Fitting a nanobody to a bacterial dTTP/UTP pyrophosphatase

A surface that mixes lysines, glutamates and nonpolar side chains is an awkward thing to bind. Its charged groups give up water at a cost, and a side chain that suits one of them may repel its neighbor. The site considered here, a strand and nearby helices on a bacterial dTTP/UTP pyrophosphatase, poses this problem to a nanobody.

Target sequence: MRIILASKSPRRIELLRSLGLDIEICPADVDENIDEVTEKPHEAVTLLASRKAQAIAQKLCDPAALIIAADTLVYKDKTLLGKPRDEDEAFSMLRALSGDQHSVYTGICVAYGGKFAKKAVETAVFFRNLSDDEIENYVKSGEPMDKAGAYGIQGRACLFVKGIEGDYFNVVGLPLTELFEMIKESFGISYDQMI

Starting nanobody: EVQLVESGGGLVQPGGSLRLSCAASGFTISSYDMAWFRQAPGKEREFVAESNIYGIALYGASVVGRFTMSRDDSKNTVYLQMNSLRAEDTAVYYCAAGKFGSDWNEADYWGQGTLVTVSS

Computed backbone of the complex, before any changes:
């Protein structure tokens, strides 16, 4: 079975390969502008994931390929937080998350046989209080710059998180249980058939 | 007798939203795959979305990300939430019901349709 990941995220690549999948990486160049659509996080992430899956499905023209796409955003105080543009924005994002709860949303979209399935998955994340020095040192490490909400739970920011409610892998960037259940329920393809 | 009655169509501006409903009578949707199709003038009927008996939704390429299908078995009704509407979405939208795993060319029941017009 030909399995395509429409993402160049190292975290998503590692997660799928660690499960024994032989994946082909095919990043999509898509418009990430959602201004005209929604401020609702579940709609935003599924739209972005769907655009990636659509683009790759159109490019490959191979309905026998299973295409997996995902997009992750952080939601805090009615605001969607993507990747920071610069270090000042990364600091501001982490300050806003400090000492409080926020949500991580990941949208997944899978294409097979000319049909598309989509889902949004939410995980609540709780930060301890962060000092300005801690935030500054983390931002200077460079880790925040390619991550929604300016942090990655697998890296040094694991020291900022005092708890989560939901799927840890969703916070990493790919909700594995929900993804594989969706593939099986939507297309009748089990994990065992994918390895 | 068996009926599928669509509602919620109308005129909307590009970028706008509409929510379609399809109320079933004469049977219970819990035993059926439910679907939405659409047909623009002079074009073939196009698959839009389906929801199987387990509530899993699948979408056509032209609408995925923008449309969301849901079902409410307690109200014997299915819905199609249409966001980010485009002129290309202008069509008559039809509700259909079929046996699980059925070819939609052999669908058991079809509604009369509801017109959606997206003005450019």
């Amino acid at each position: 079975m030909r399995i395509i990941l429409a993402s160049k995220s190292p975290r998503r690549i590692e997660l799928l390969r660690s499960l024994g999948l032989d994946i082909e990486i095919c990043p999509a160049d898509v418009d990430e502008n959602i201004d005209e659509v929604t401020e609702k996080p579940h709609e935003a992430v599924t739209l972005l994931a769907s655009r990636k899956a659509q683009a790759i499905a159109q490019k490959l023209c191979d309905p026998a390929a299973l295409i997996i796409a995902a997009d992750t955003l952080v939601y805090k105080d009615k605001t969607l937080l993507g990747k920071p543009r610069d270090e000042d924005e990364a600091f501001s994002m982490l300050r806003a998350l400090s000492g409080d709860q926020h949500s991580v949303y990941t949208g997944i979209c899978v294409a097979y046989g000319g049909k598309f399935a989509k889902k949004a998955v939410e995980t609540a994340v709780f930060f301890r209080n962060l000092s300005d020095d801690e935030i500054e040192n983390y931002v200077k490490s460079g880790e925040p710059m390619d991550k929604a909400g300016a942090y990655g739970i697998q890296g040094r920011a694991c020291l900022f998180v005092k708890g989560i409610e939901g799927d840890y892998f969703n916070v990493v960037g790919l909700p594995l249980t929900e993804l594989f259940e969706m593939i099986k329920e939507s297309f009748g393809i089990s994990y065992d058939q994918m390895i | 007798e068996v009926q599928l009655v669509e509602s919620g169509g109308g005129l909307v501006q590009p970028g706008g939203s509409l929510r379609l409903s399809c109320a079933a009578s004469g049977f219970t949707i819990s035993s059926y795959d439910m679907a939405w199709f659409r047909q623009a003038p002079g074009k073939e009927r196009e698959f839009v979305a389906e929801s199987n008996i387990y509530g899993i939704a699948l979408y056509g390429a032209s609408v995925v990300g923008r449309f969301t299908m849901s079902r409410d078995d307690s109200k014997n009704t299915v819905y199609l939430q249409m966001n980010s509407l485009r002129a290309e979405d202008t069509a008559v939208y039809y509700c259909a019901a079929g046996k699980f795993g059925s070819d939609w060319n052999e669908a058991d029941y079809w509604g009369q349709g509801t017109l959606v017009t997206v003005s450019s």

Every structure and binding outcome here is a prediction, and nothing has been measured. Residues are numbered sequentially along each chain, without an antibody numbering scheme.

In the starting model, the binder's CDR2 lies along the target strand, with Tyr59 pairing backbone to backbone with target Phe116. Binder Glu50 forms a salt bridge with target Lys115, and framework residues add further contacts. Each round alters the reference, meaning the best design so far, and is judged against it.

1. A57T, in CDR2, ranks far worse than the starting design. Binder Ala57 only grazes target Phe116 and Ala117, and the threonine variant cannot be placed reliably on the target, so the contacts offer no explanation. The starting design remains the reference.

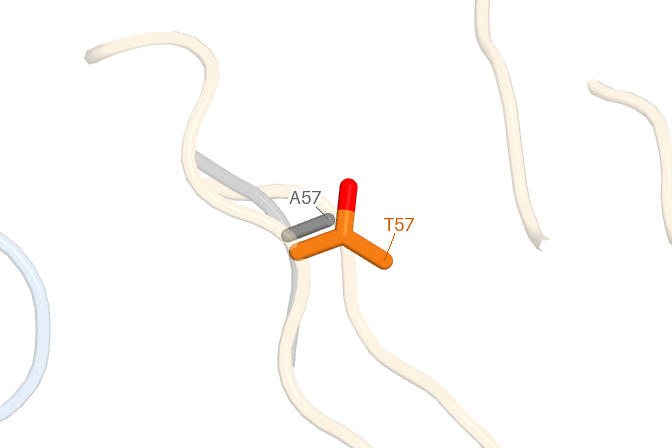
A57T is shown with the old side chain gray and the new one orange; target residues, blue in these close-ups, are too distant to appear here. Each close-up shows one of several predicted models, with close polar atoms joined by dashes; the text goes by what most predictions agree on, which may be fewer bonds.

2. Y54R and I56V together score above the reference. Binder Tyr54 has no stable partner, whereas Arg54 forms salt bridges with target Glu178, Glu181 and Glu185 and a backbone hydrogen bond with Lys119. The acidic cluster plausibly outweighs repulsion from that lysine. Binder Ile56 rests on target Glu185 and Ser186, while the smaller Val56 sits against Lys119 and Met182. The pose shifts: binder Asn52 gains a hydrogen bond to target Glu185, and binder Ala57 and Ala61 pair with the target backbone at Lys118 and Gly114. The salt bridge from binder Glu50 is among the contacts lost. This round cannot divide the credit, and both changes are carried forward.

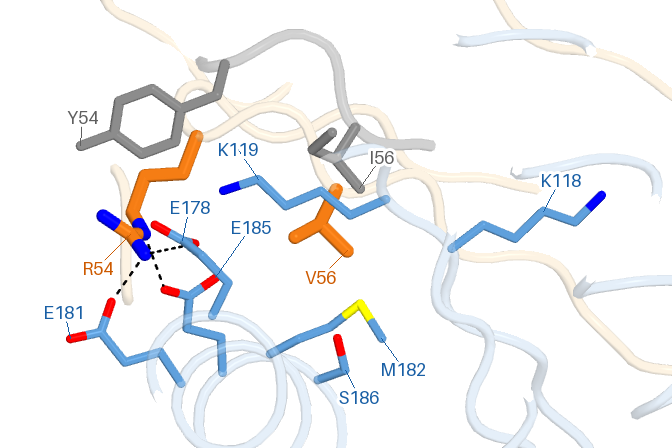
Y54R and I56V appear near target Lys119, Glu178, Glu181, Met182 and Glu185, with the old binder laid onto the new pose.

3. D33S with L58V is expected to help. Binder position 33, in CDR1, makes no lasting target contact in either form. Binder Val58 keeps the leucine's packing against target Lys115 and Ala117 but no longer reaches Phe187. Valine's preference for an extended backbone may suit this segment, although the contacts do not say which change matters. Both join the reference.

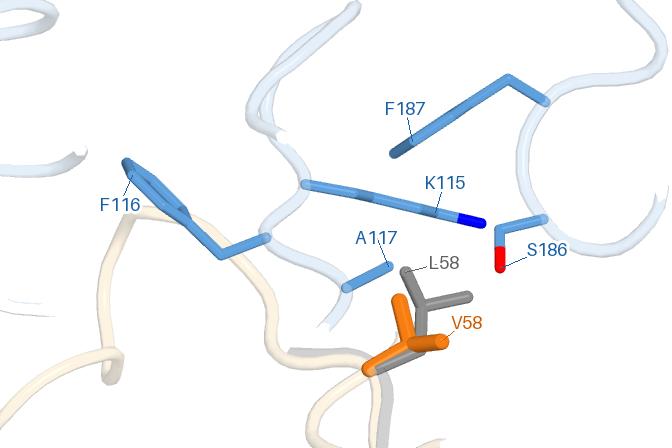
L58V is seen beside target Lys115, Ala117 and Phe187.

4. Y59M leaves the ranking about level. Binder Met59 preserves the backbone pairing with target Phe116 but lacks the tyrosine's packing on Lys118, which binder Ala57 now touches more closely. A main-chain bond needs no aromatic ring, which may explain the tolerance. The reference keeps Tyr59.

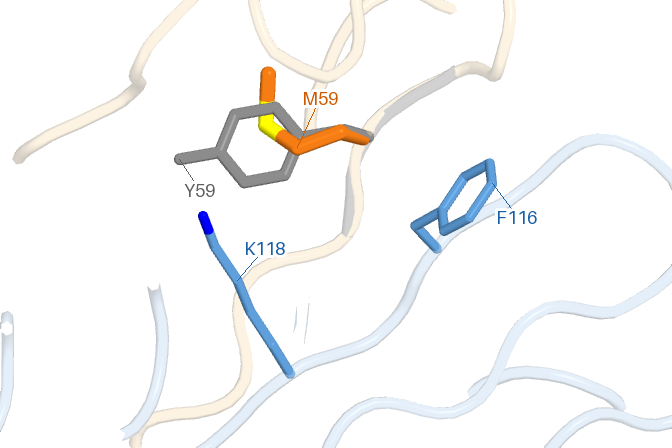
Y59M is drawn with target Phe116 and Lys118.

5. R54Y combined with V58T is predicted to diminish binding sharply. The binder loses Arg54's salt bridges to target Glu178 and Glu185, and Tyr54 finds no consistent contact. Binder Thr58, more polar than valine, keeps target Lys115 but loses Ala117. The pose slides toward the starting arrangement, breaking the hydrogen bonds of binder Asn52 and Ala57. Loss of the positive charge is a likely cause, though threonine may contribute. Neither change is kept.

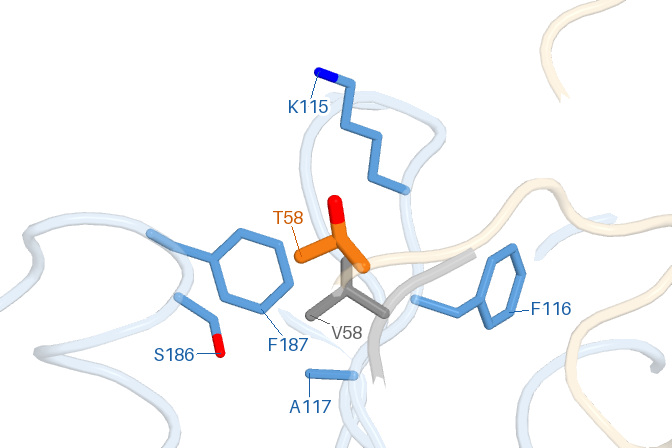
This view of V58T includes target Lys115, Phe116 and Ala117.

6. A57T, made this time on the current reference, ranks better. Binder Ala57 and Thr57 make the same backbone pairing with target Lys118, so no new contact accounts for the gain. Threonine favors strand conformations and may steady a pairing that the starting design lacks, which would fit its opposite effect in round 1. A substitution's value evidently depends on the design around it. Thr57 is carried forward.

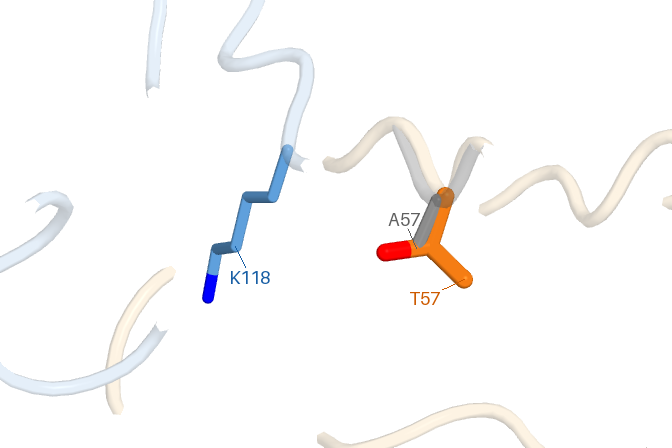
A57T is shown next to target Lys118.

7. V56S and T57P score far below the reference. Binder Ser56 trades valine's packing on target Lys119 and Met182 for a backbone hydrogen bond with Ser186. Binder Pro57, which has no amide hydrogen to donate, loses the pairing with target Lys118. The pose moves, and binder Asn52 and Arg54 lose their hydrogen bonds to target Glu185 and Lys119. Either change could unseat the loop, and both are dropped.

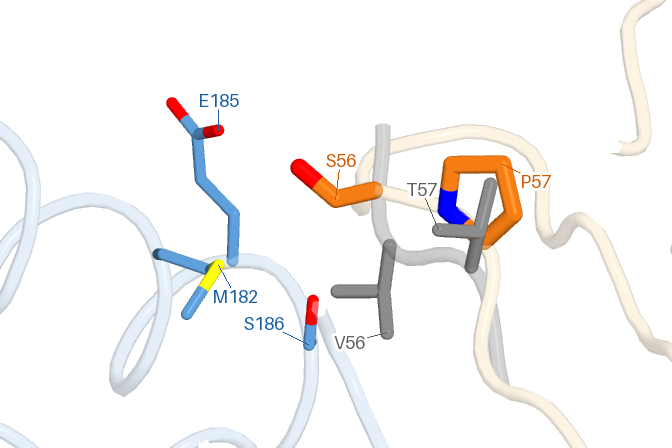
V56S and T57P appear with target Met182, Glu185 and Ser186, the old binder overlaid on the new pose.

8. V56F plus T57Q is expected to hurt badly. Binder Gln57 retains the backbone pairing with target Lys118, and Phe56 adds target Glu181 and Glu185 to valine's contacts. However, Glu185 loses both its hydrogen bond from binder Asn52 and its salt bridge with Arg54. The bulky ring probably crowds out the carboxylate's polar partners, though the glutamine's share is unknown. The reference stands.

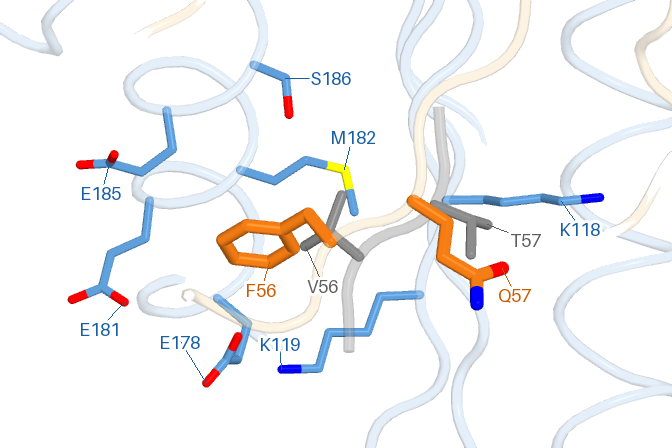
V56F and T57Q are drawn among target Lys118, Lys119, Glu181, Met182 and Glu185.

9. With V56Q and V58L, the design ranks far worse. Binder Gln56 still lies against target Lys119 and Met182 and adds a hydrogen bond to Glu185, while binder Leu58 regains target Phe187. Yet binder Asn52 loses its own bond to Glu185, suggesting that glutamine displaces an existing partner. Added contacts need not improve a design, and neither change is retained.

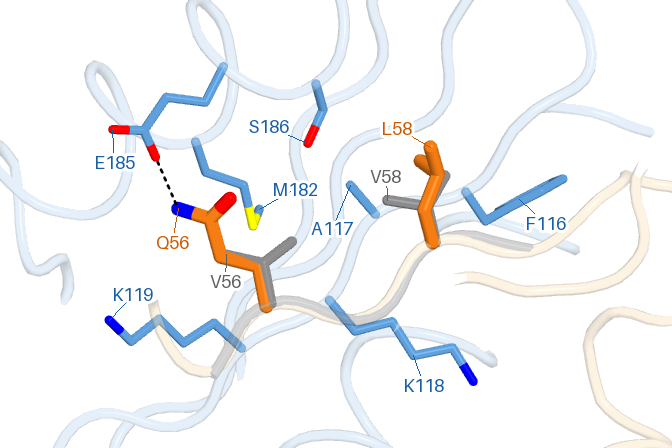
V56Q and V58L are shown with target Ala117, Lys119, Met182 and Glu185.

10. V56P and Y59E are predicted to diminish binding greatly. Binder Glu59 keeps the tyrosine's contacts and adds a salt bridge to target Lys118. Binder Pro56 holds target Met182 but releases Lys119, and the links from binder Asn52 to Glu185 and from binder Arg54 to Glu178 disappear. Proline may distort the loop at a cost the new bridge cannot repay, but Glu59 is never tested alone. The pair is discarded.

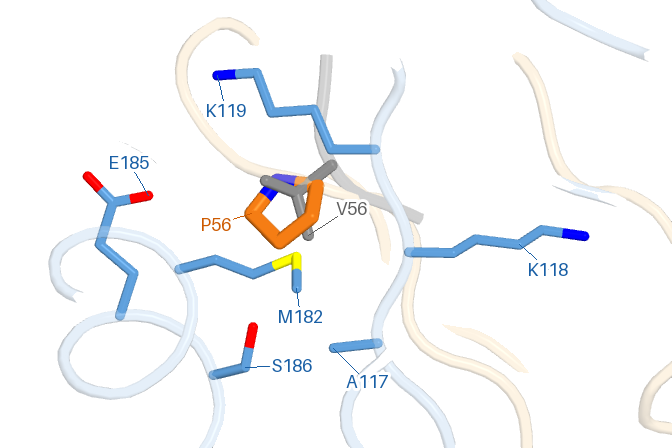
V56P is seen near target Lys119, Met182 and Glu185.

11. R54P with V56K scores far below the reference. No trustworthy pose emerges, so only the old contacts can guide interpretation. The binder gives up the arginine that engages the target's glutamates, and puts a positive charge where valine meets target Lys119 and Met182. Both are plausible liabilities, and the reference is unchanged.

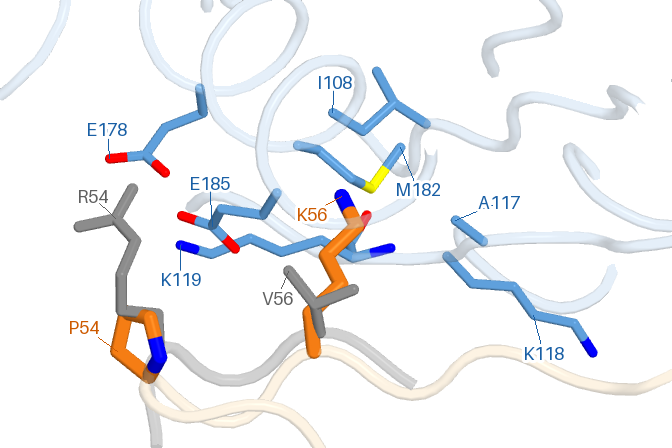
R54P and V56K are laid onto the earlier design's pose, near target Lys119, Glu178, Met182 and Glu185.

12. N52D and Y59R rank far worse as a pair. The variant's placement is too uncertain to assign contacts. In the reference, binder Asn52 bonds to target Glu185 and binder Tyr59 lies against target Lys118, so each replacement would face a charge of its own sign. Repulsion is a reasonable inference, and neither change goes forward.

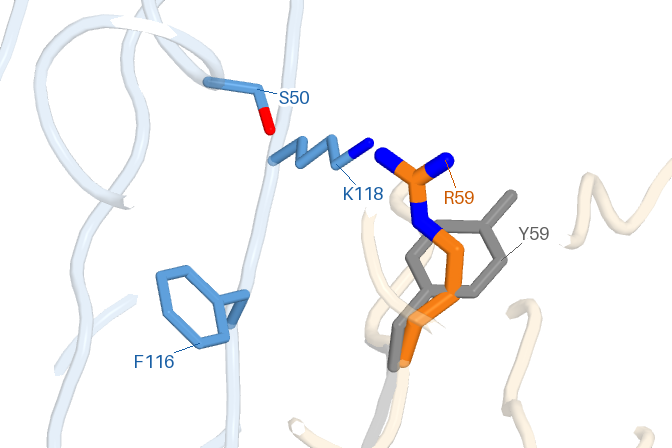
Y59R is laid onto the earlier design's pose, beside target Ser50, Phe116 and Lys118.

13. R54Y alone is expected to hurt severely. Binder Tyr54 keeps the backbone hydrogen bond with target Lys119 but cannot replace the salt bridges to Glu178, Glu181 and Glu185. Binder Asn52 also loses its hydrogen bond. This round isolates position 54 and suggests that attraction to the acidic cluster matters much more than relief from the nearby lysine's charge. Arg54 stays.

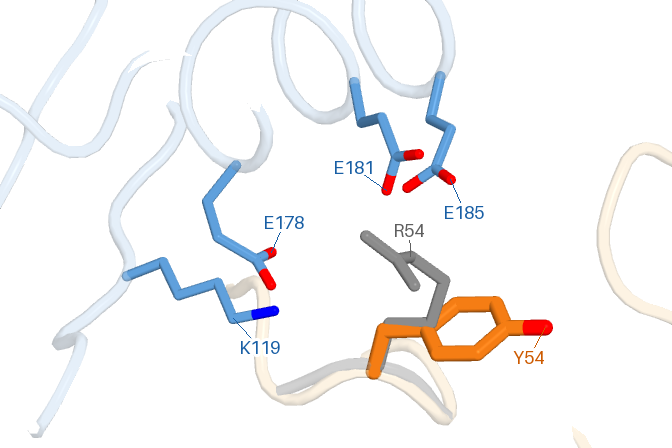
R54Y is drawn with target Lys119, Glu178, Glu181 and Glu185.

14. G55W scores below the reference. Like glycine, binder Trp55 only brushes target Lys118 and Lys119, so its ring earns no real packing, while binder Asn52 loses its bond to target Glu185. Glycine may permit a loop shape that larger residues strain, and it remains in place.

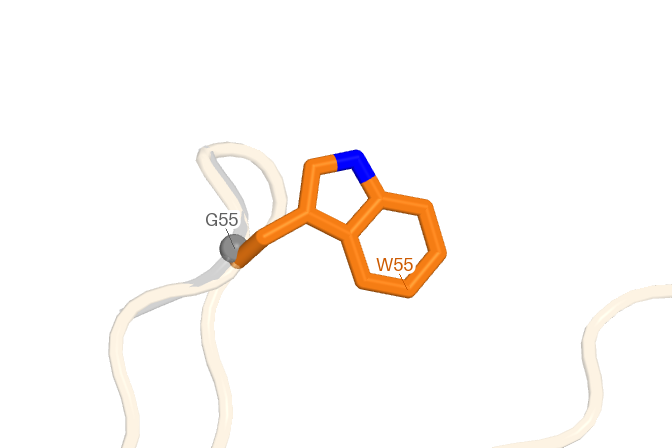
G55W is shown with no target residue near enough to draw.

15. T57P by itself is predicted to diminish binding steeply. The binder's backbone pairing with target Lys118 disappears, and Pro57 merely skims Phe116 and Ala117. Binder Asn52 and Arg54 lose their hydrogen bonds, while starting contacts such as the bridge from binder Glu50 to target Lys115 return. Proline alone thus reproduces much of round 7, probably because it interrupts strand pairing. Thr57 is retained.

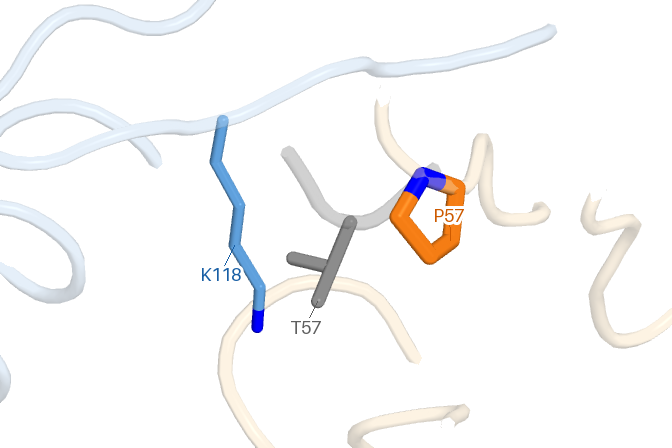
T57P appears beside target Lys118.

The best design overall is the reference established in round 6, carrying D33S, Y54R, I56V, A57T and L58V. It ranks far better than the start, and its interface is predicted with confidence.

Final nanobody: EVQLVESGGGLVQPGGSLRLSCAASGFTISSYSMAWFRQAPGKEREFVAESNIRGVTVYGASVVGRFTMSRDDSKNTVYLQMNSLRAEDTAVYYCAAGKFGSDWNEADYWGQGTLVTVSS

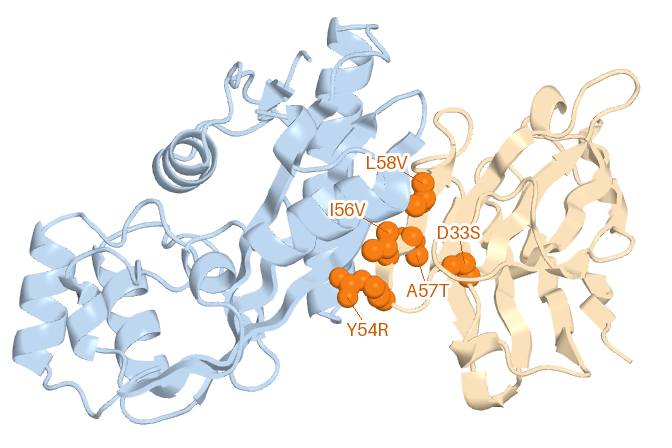
The final complex has the target in pale blue and the binder in pale orange, with side chains that differ from the start as orange spheres.

The predictions favor a binder whose CDR2 pairs with the target strand while presenting a positive charge to the acidic helix. Binder positions 57 and 59, with framework Ala61, supply the backbone bonds. Threonine is preferred at 57 once that pairing exists, and 59 accepts tyrosine or methionine. Arginine at 54 meets target Glu178, Glu181 and Glu185, and neutral Asn52 adds a hydrogen bond to Glu185 whose loss repeatedly accompanies poorer rankings.

Compact nonpolar valines are favored at binder position 56, against target Lys119 and Met182, and at 58, against target Lys115 and Ala117, although this evidence comes only from paired changes. Binder Phe47, Val64 and Phe100 provide surrounding packing that no round tests. The models argue most directly against proline at 57, tyrosine at 54 and tryptophan in place of Gly55. More tentatively, they disfavor bulky, polar or proline replacements at 56, an acid at 52 and a positive charge at 59.